# Designing a nanobody against a DUF2190 family protein

Target, a DUF2190 family protein: MAKNYVEDGNVLTLIAPAGGVKSGVPAVIGDLVVVPLVDAAEGEPFAGKTGGVWSLPAAAGLTQGAKCSVLNGELVAAATADSVAFGKITEPTVDGFASAMLIQQ

Starting nanobody, numbered sequentially: QVQLVESGGGLVQAGGSLRLSCAASGFTYWINALAWFRRAPGKEREFVAAIAVVSENTYYADSVKGRFTISRDHAKNTVSLQMNSLRPEDTAVYYCAAMSMGWGRTFRDDRVYYWGQGTRVTVSA

In silico complex, binder last:
């Protein structure tokens, strides 16, 4: 039996980067993409979700099952310049919001 | 640093038009919307319109749909609110706001991180 288990990794304690983090707005921590559960100032610890389905402001035309990225807290098409891979769309864009499953790449 | 400076308020007759402008600069990544809120005398501040920073999707309170248009000029770092078919009940102080839209379609004022000073709009009968 492995004895090096630490935690499930569904929620991580991370250190807020420059500019801090805001609850519900996807944040990039190195190569991690997380959704903070609380606000935190730069250098403060915070709880970040590593998965789950999130309702976020979104570009038009995102469809169920498509890959998506995030840019400045908005869901965008995977090919969008300067964006970071987020996961996959679970509910398409309606009235400027979509749902997406966060999937670490 | 984030700066929000409104202009364009004034007195106008019912049925008239007015255009508000807000110089808006200095945002961090978690500011994903620019918005207008208003406060009428004796009432709580309420959402009017918002524009998403990246997608530029627009959102309106039901009371202003079809009459108000929010737009953004990237080159000038301004957000504008074109107000047509004005009514006396549109009389309020209008505030430019920089905010984070969370999950769902709610535009809560507790998600506004920066407020402008406000510009007064008076609509006479």
């Amino acid at each position: 039996m492995a004895k090096n288990y630490v935690e499930d990794g569904n929620v991580l304690t991370l250190i807020a980067p420059a500019g801090g983090v805001k609850s519900g707005v996807p944040a990039v921590i190195g190569d991690l993409v997380v959704v903070p559960l609380v606000d935190a100032a730069e250098g403060e610890p915070f709880a970040g979700k590593t998965g789950g389905v999130w309702s976020l402001p979104a570009a038009a035309g995102l469809t169920q099952g498509a890959k998506c990225s995030v840019l400045n807290g908005e869901l965008v098409a995977a090919a969008t310049a300067d964006s970071v891979a987020f996961g996959k769309i679970t509910e398409p864009t309606v009235d400027g919001f979509a749902s997406a499953m966060l999937i670490q790449q | 640093q984030v700066q929000l400076v409104e202009s364009g308020g004034g007195l106008v007759q019912a049925g008239g038009s007015l255009r508000l402008s807000c110089a808006a600069s200095g945002f961090t990544y978690w500011i994903n919307a620019l918005a207008w809120f208003r406060r009428a005398p004796g009432k709580e501040r309420e959402f009017v319109a918002a524009i998403a920073v990246v997608s530029e999707n627009t959102y309106y309170a039901d009371s202003v749909k079809g009459r108000f248009t929010i737009s953004r000029d990237h080159a000038k770092n301004t957000v504008s609110l074109q107000m047509n078919s004005l009514r006396p009940e549109d009389t309020a102080v209008y505030y430019c706001a920089a905010m984070s839209m969370g999950w769902g379609r709610t535009f809560r004022d507790d998600r506004v991180y920066y407020w402008g000073q406000g510009t007064r709009v008076t609509v006479s009968a």

All structures and binding changes here come from a computational model, not from measurement.

## The CDR loops and the target backbone

Is the nanobody with Ala52→Arg, Arg105→Leu and Arg111→Gly a stronger binder than the starting design? No, it is predicted to be far weaker. In CDR2, Ala52 only grazes target Glu74. In CDR3, Arg105 lies against target Phe97 and hydrogen-bonds to the Val94 backbone, while Arg111 bonds to the target's Ser23 backbone. Neither leucine nor glycine can supply these side-chain bonds, but no reliable pose emerges to show what goes wrong.

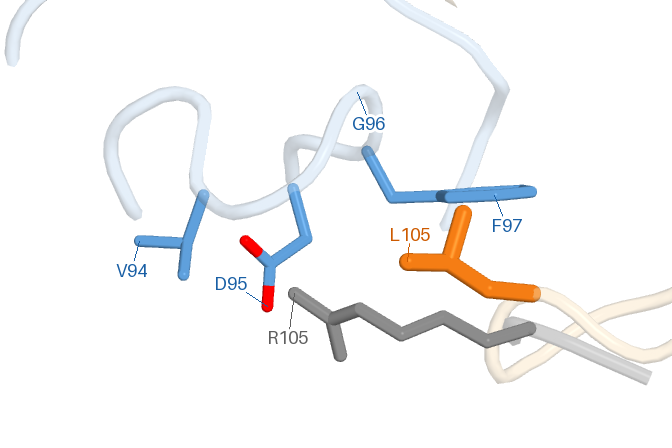
Arg105→Leu is overlaid on the earlier pose near Val94 and Phe97, with the old side chain gray, the new one orange and the target blue. These views use one predicted model apiece and draw its polar contacts as dashes; the description keeps to bonds found in a majority of the models.

Does the candidate with Trp30→Asp, Tyr59→Val and Ser100→Ile lose affinity? Yes, the predicted loss is large, and its placement is uncertain. Ser100 hardly reaches the target, but Trp30 in CDR1 covers target Lys22 and Val25, and Tyr59 in CDR2 covers target Gly96 and Phe97. Losing both rings and their bonds to the target backbone is a plausible cause.

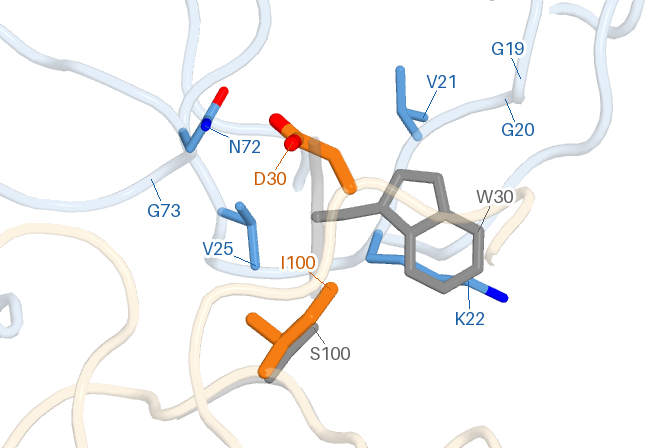
Trp30→Asp and Ser100→Ile are overlaid on the earlier pose near target Gly19, Lys22 and Val25.

Do Trp103→His, Arg105→His and Tyr113→Arg give the target a stronger partner? No, a much weaker one is predicted, with no dependable pose. The original CDR3 residues rest on target Ser55, Phe97 and Lys22, respectively. The histidines may fall short, and arginine beside lysine may bring charge repulsion.

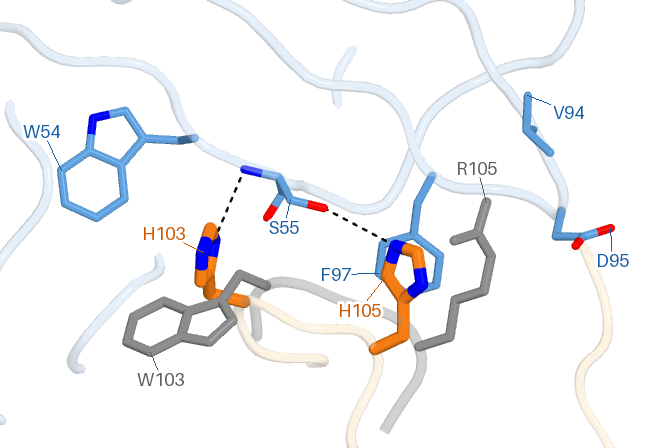
Trp103→His and Arg105→His appear with target Ser55, Val94 and Phe97.

Is the combination of Val53→Asp, Asn57→Gly and Arg105→Phe affinity-enhancing, affinity-reducing or neutral? Strongly affinity-reducing, the model predicts. Val53 bonds to target Glu74 through its backbone, which aspartate could also do, though at the price of pairing negative charges. The side chains that bond to target Ala58 and Val94 also disappear. Without a trustworthy pose, these explanations remain tentative.

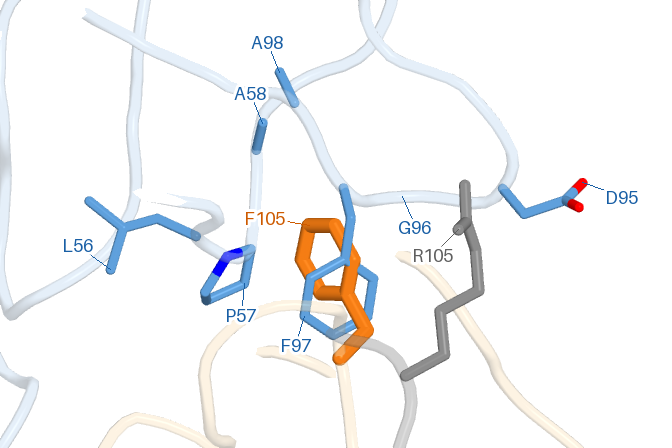
Arg105→Phe is overlaid on the earlier pose near target Asp95, Gly96 and Phe97.

## Around target Pro57, Glu74 and Phe97

Do Asn32→Arg, Ala52→Asn and Gly104→Asp make a stronger binder? No, predicted binding is far weaker. Asn32 and Ala52 sit loosely near target Glu74, and Gly104 has no steady contact. The candidate cannot be placed reliably, and the old contacts do not explain the loss.

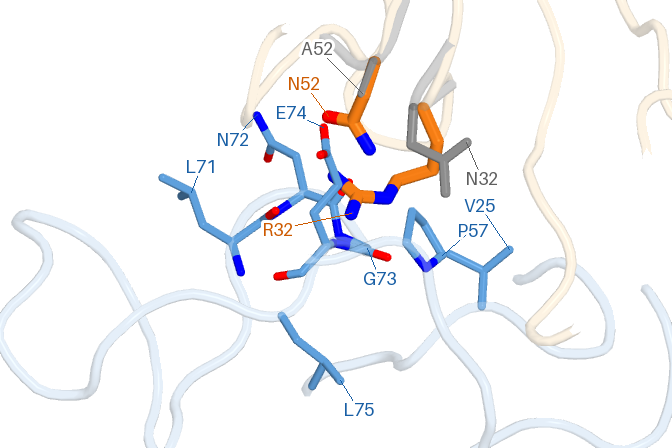
Asn32→Arg and Ala52→Asn are overlaid on the earlier pose near target Pro57 and Glu74.

Does Ala52→Met alone cost affinity? No, predicted affinity is about the same. The longer, flexible side chain reaches target Pro57 and Glu74. However, nanobody Tyr29 and Tyr59 lose hydrogen bonds, and Asn57 stops packing against target Gly96, which may cancel the benefit. The starting design remains the running best.

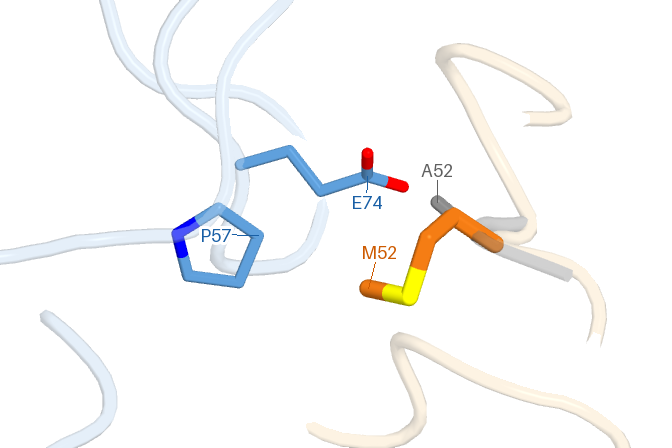
Ala52→Met appears with target Pro57 and Glu74.

Does Met101→Phe give the target a stronger partner? Yes, a stronger one is predicted. This CDR3 position keeps its contact with target Pro57 and adds Phe97, while nanobody Tyr29 gains packing against target Val25. A flat aromatic ring probably suits the neighboring proline and phenylalanine rings better than a flexible chain does. Phe101 is carried forward.

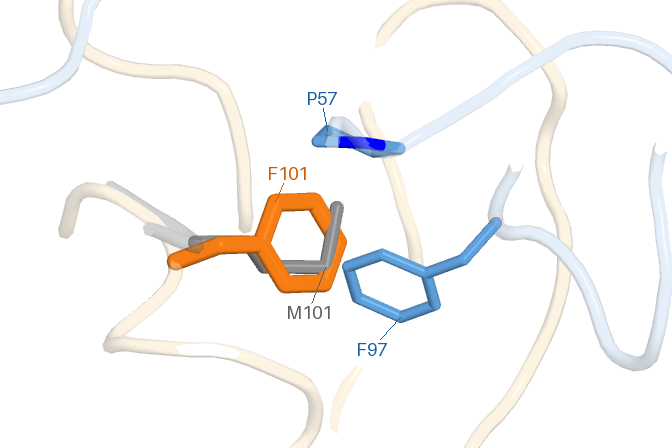
Met101→Phe appears with target Pro57 and Phe97.

How should the candidate with Tyr29→Met, Asn32→Thr and Arg105→Tyr be classified? Its computed affinity is sharply reduced, and its pose is unresolved. In the running best, Asn32 makes only glancing contacts, Tyr29 bonds to target Gly20 and lies against Val25 and Ala27, and Arg105 forms a salt bridge with target Asp95. Losing the hydroxyl at 29 or the charge at 105 could matter, but neither is isolated.

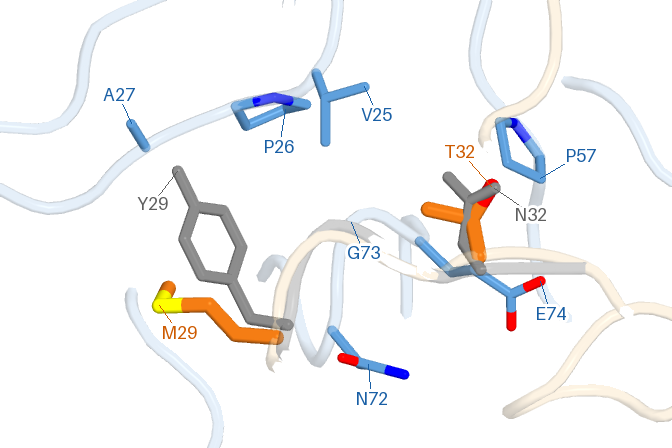
Tyr29→Met and Asn32→Thr appear with target Val25, Ala27 and Gly73.

Is the candidate with Thr28→Pro, Ala52→Met and Asn57→Trp stronger than the running best? Yes, it is predicted to bind more strongly. Position 28 makes no steady contact before or after, while Met52 again meets target Pro57 and Glu74. Trp57 keeps the bond to the target's Ala58 backbone and spreads beyond Gly96 onto Ala60 and Asp95.

Tryptophan offers both a hydrogen-bond donor and a broad surface, which may explain the gain, though its share cannot be separated. Elsewhere in the nanobody, Tyr29 moves its bond from target Gly20 to Val25, Arg105 gains one to target Ser55, and Tyr59 loosens from target Gly96 and Phe97. All three substitutions are kept.

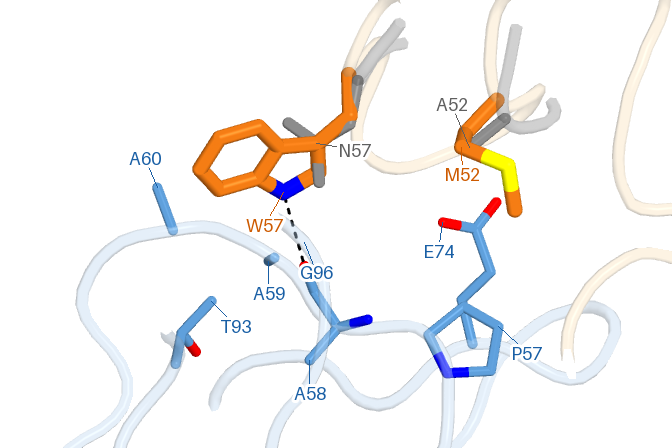
Asn57→Trp and Ala52→Met appear with target Pro57, Ala58, Ala60, Glu74 and Gly96.

## CDR2 and its neighboring loops

Does Glu56→Gly lose affinity? No, modelled affinity is essentially preserved. Neither residue steadily touches the target, and nanobody Ser55 loses its packing against target Ala59 at little apparent cost. The running best keeps Glu56.

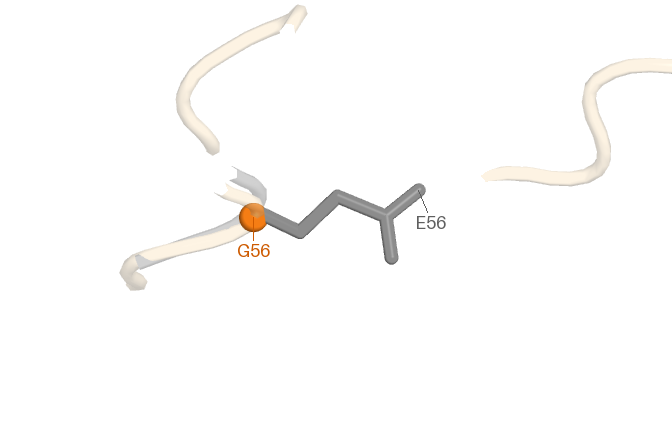
Glu56→Gly appears with no target residue close enough to draw.

Do Trp30→Tyr, Met52→Gly and Trp57→Asn produce a stronger partner? No, a far weaker one is expected. Tyr30 still meets target Lys22 and Val25 but loses Val21 and the Gly19 bond. Gly52 and Asn57 merely brush the target, and nanobody Val54 and Ser55 each lose a bond to target Glu74. Shrinking these side chains together seems to loosen their neighbors too.

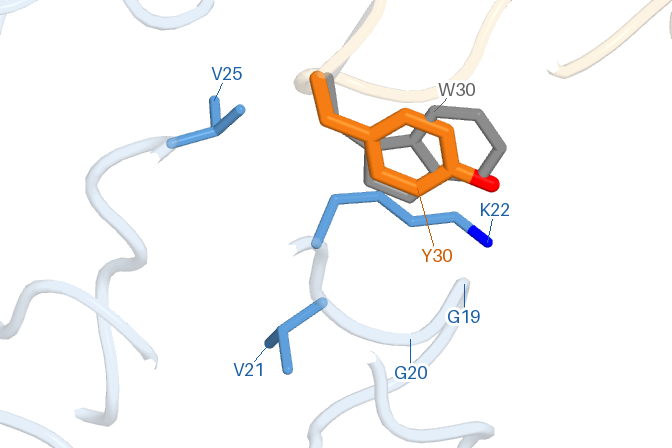
Trp30→Tyr appears with target Gly19, Val21, Lys22 and Val25.

Do Ser55→Lys, Tyr59→Arg and Gly102→Leu enhance affinity, reduce it or leave it alone? They greatly reduce predicted affinity, leaving no credible pose. Nanobody Ser55 bonds to target Glu74 through both backbone and side chain, and lysine may be too long to do likewise despite its favorable charge. Tyr59 and Gly102 touch only lightly, although leucine could crowd the space near target Pro57.

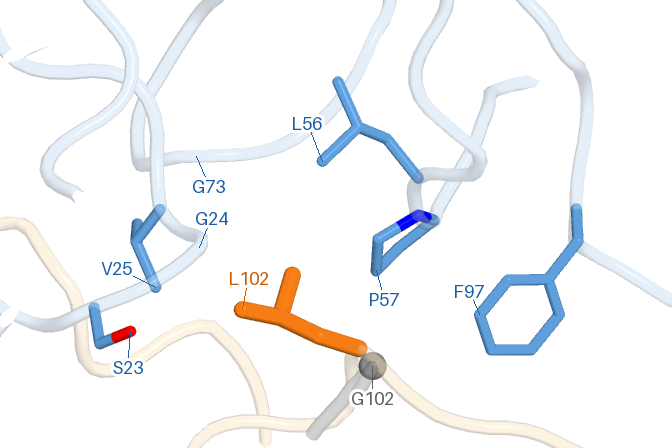
Gly102→Leu appears with target Gly24, Val25, Pro57 and Phe97.

Is the candidate with Met52→Arg and Phe101→Leu a stronger binder? No, it is computed to be much weaker. Arg52 keeps the contact with target Pro57, forms a salt bridge with Glu74 and bonds to Gly96. Yet Leu101 gives up target Phe97, nanobody Val54 loses its backbone bond to Glu74, and Arg105 loses its bond to target Ser55. New polar contacts apparently do not make up for the disturbed fit.

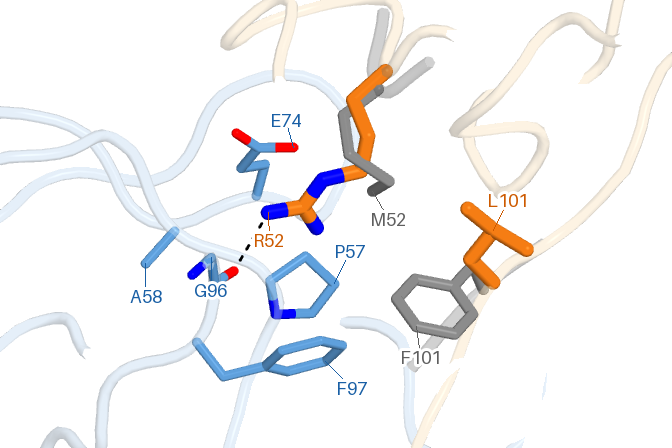
Met52→Arg and Phe101→Leu appear with target Pro57, Glu74, Gly96 and Phe97.

Do Val54→Leu and Gly102→Ala cost affinity? Yes, predicted affinity falls steeply. Leu54 retains valine's contacts with target Leu71 and Glu74, and Ala102 reaches target Gly24. Nanobody Ser55 and Arg105 lose contacts while Tyr59 gains a bond, which hardly explains so large a drop. CDR3 may need glycine's flexibility, but that substitution is never tested alone.

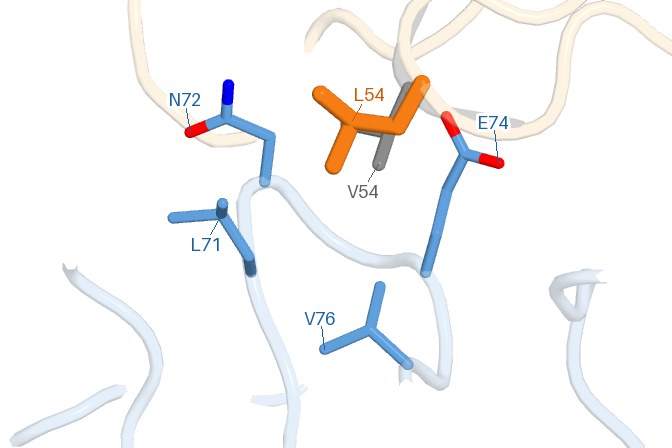
Val54→Leu appears with target Leu71 and Glu74.

## CDR1 and the target's Glu74 strand

Does Trp30→His give the target a stronger partner? No, a weaker one is predicted. Histidine keeps the bond to target Gly19 and packs there, but no longer covers Val21, Lys22 and Val25. Nanobody Tyr29 also loses its bond to target Val25, although Val54 gains contact with target Asn72. Tryptophan's broad ring therefore seems to matter beyond its hydrogen bond.

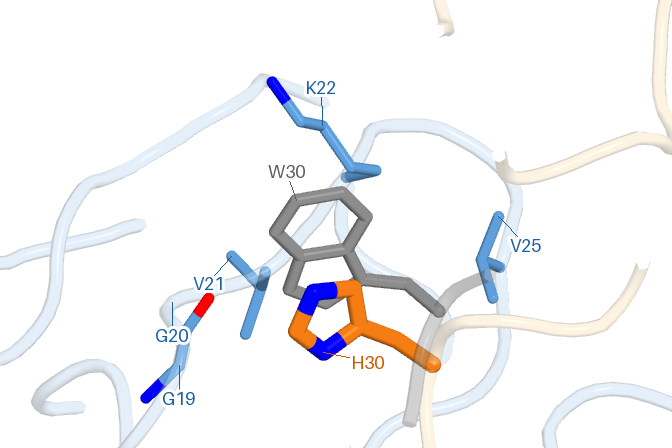
Trp30→His appears with target Gly19, Val21, Lys22 and Val25.

Is Asn32→Thr with Ser55→Asn affinity-enhancing, affinity-reducing or neutral? Affinity-enhancing, according to the model. Thr32 settles against target Gly73, which asparagine only skimmed. Asn55 preserves serine's contacts with target Glu74 and Ala59, and adds packing against Ala58 and a bond to the Leu75 backbone, plausibly because its amide reaches farther. Nanobody Tyr29, Tyr59 and Phe101 also gain contacts, while Arg105 loses its bond to target Ser55. The gain belongs to the pair, and both are kept.

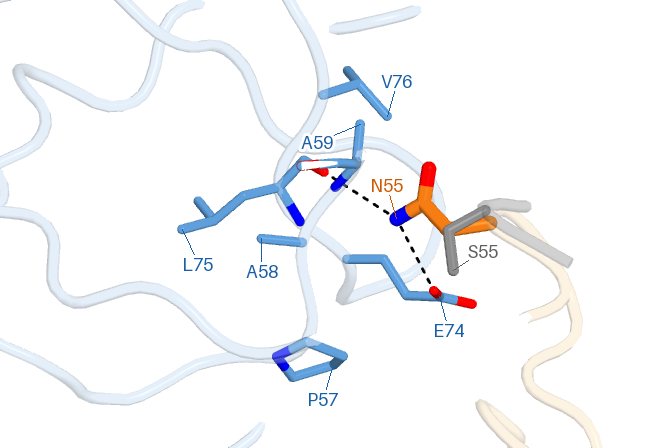
Ser55→Asn appears with target Ala58, Ala59, Glu74 and Leu75.

## The whole interface

The overall best carries Thr28→Pro, Asn32→Thr, Ala52→Met, Ser55→Asn, Asn57→Trp and Met101→Phe. It is predicted to bind far better than the start, with a confidently modelled interface.

Its sequence: QVQLVESGGGLVQAGGSLRLSCAASGFPYWITALAWFRRAPGKEREFVAAIMVVNEWTYYADSVKGRFTISRDHAKNTVSLQMNSLRPEDTAVYYCAAMSFGWGRTFRDDRVYYWGQGTRVTVSA

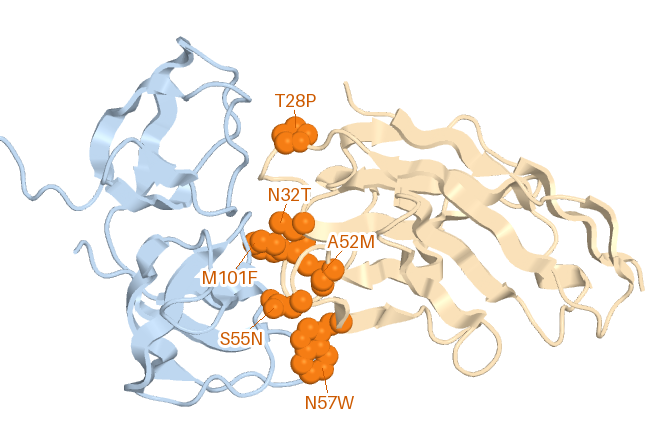
The final complex shows the target pale blue, the nanobody pale orange and the side chains that differ from the start as orange spheres.

The predictions favor broad aromatic side chains on the nanobody: Trp30 over target Val21, Lys22 and Val25, and Phe101 against target Pro57 and Phe97. Single substitutions support both, whereas Trp57, near target Ala60 and Gly96, is supported only in combination.

Around target Glu74, they favor backbone hydrogen bonds from nanobody positions 53 to 55, alongside uncharged Thr32, Met52 and Asn55. Nanobody Tyr29, Tyr59, Arg105 and Arg111 supply side-chain bonds to the target backbone.

They disfavor shrinking Trp30. With less certainty, since these substitutions always come with others, they also disfavor replacing Arg105, enlarging Gly102 and placing long, positively charged side chains at nanobody positions 32, 52 or 55.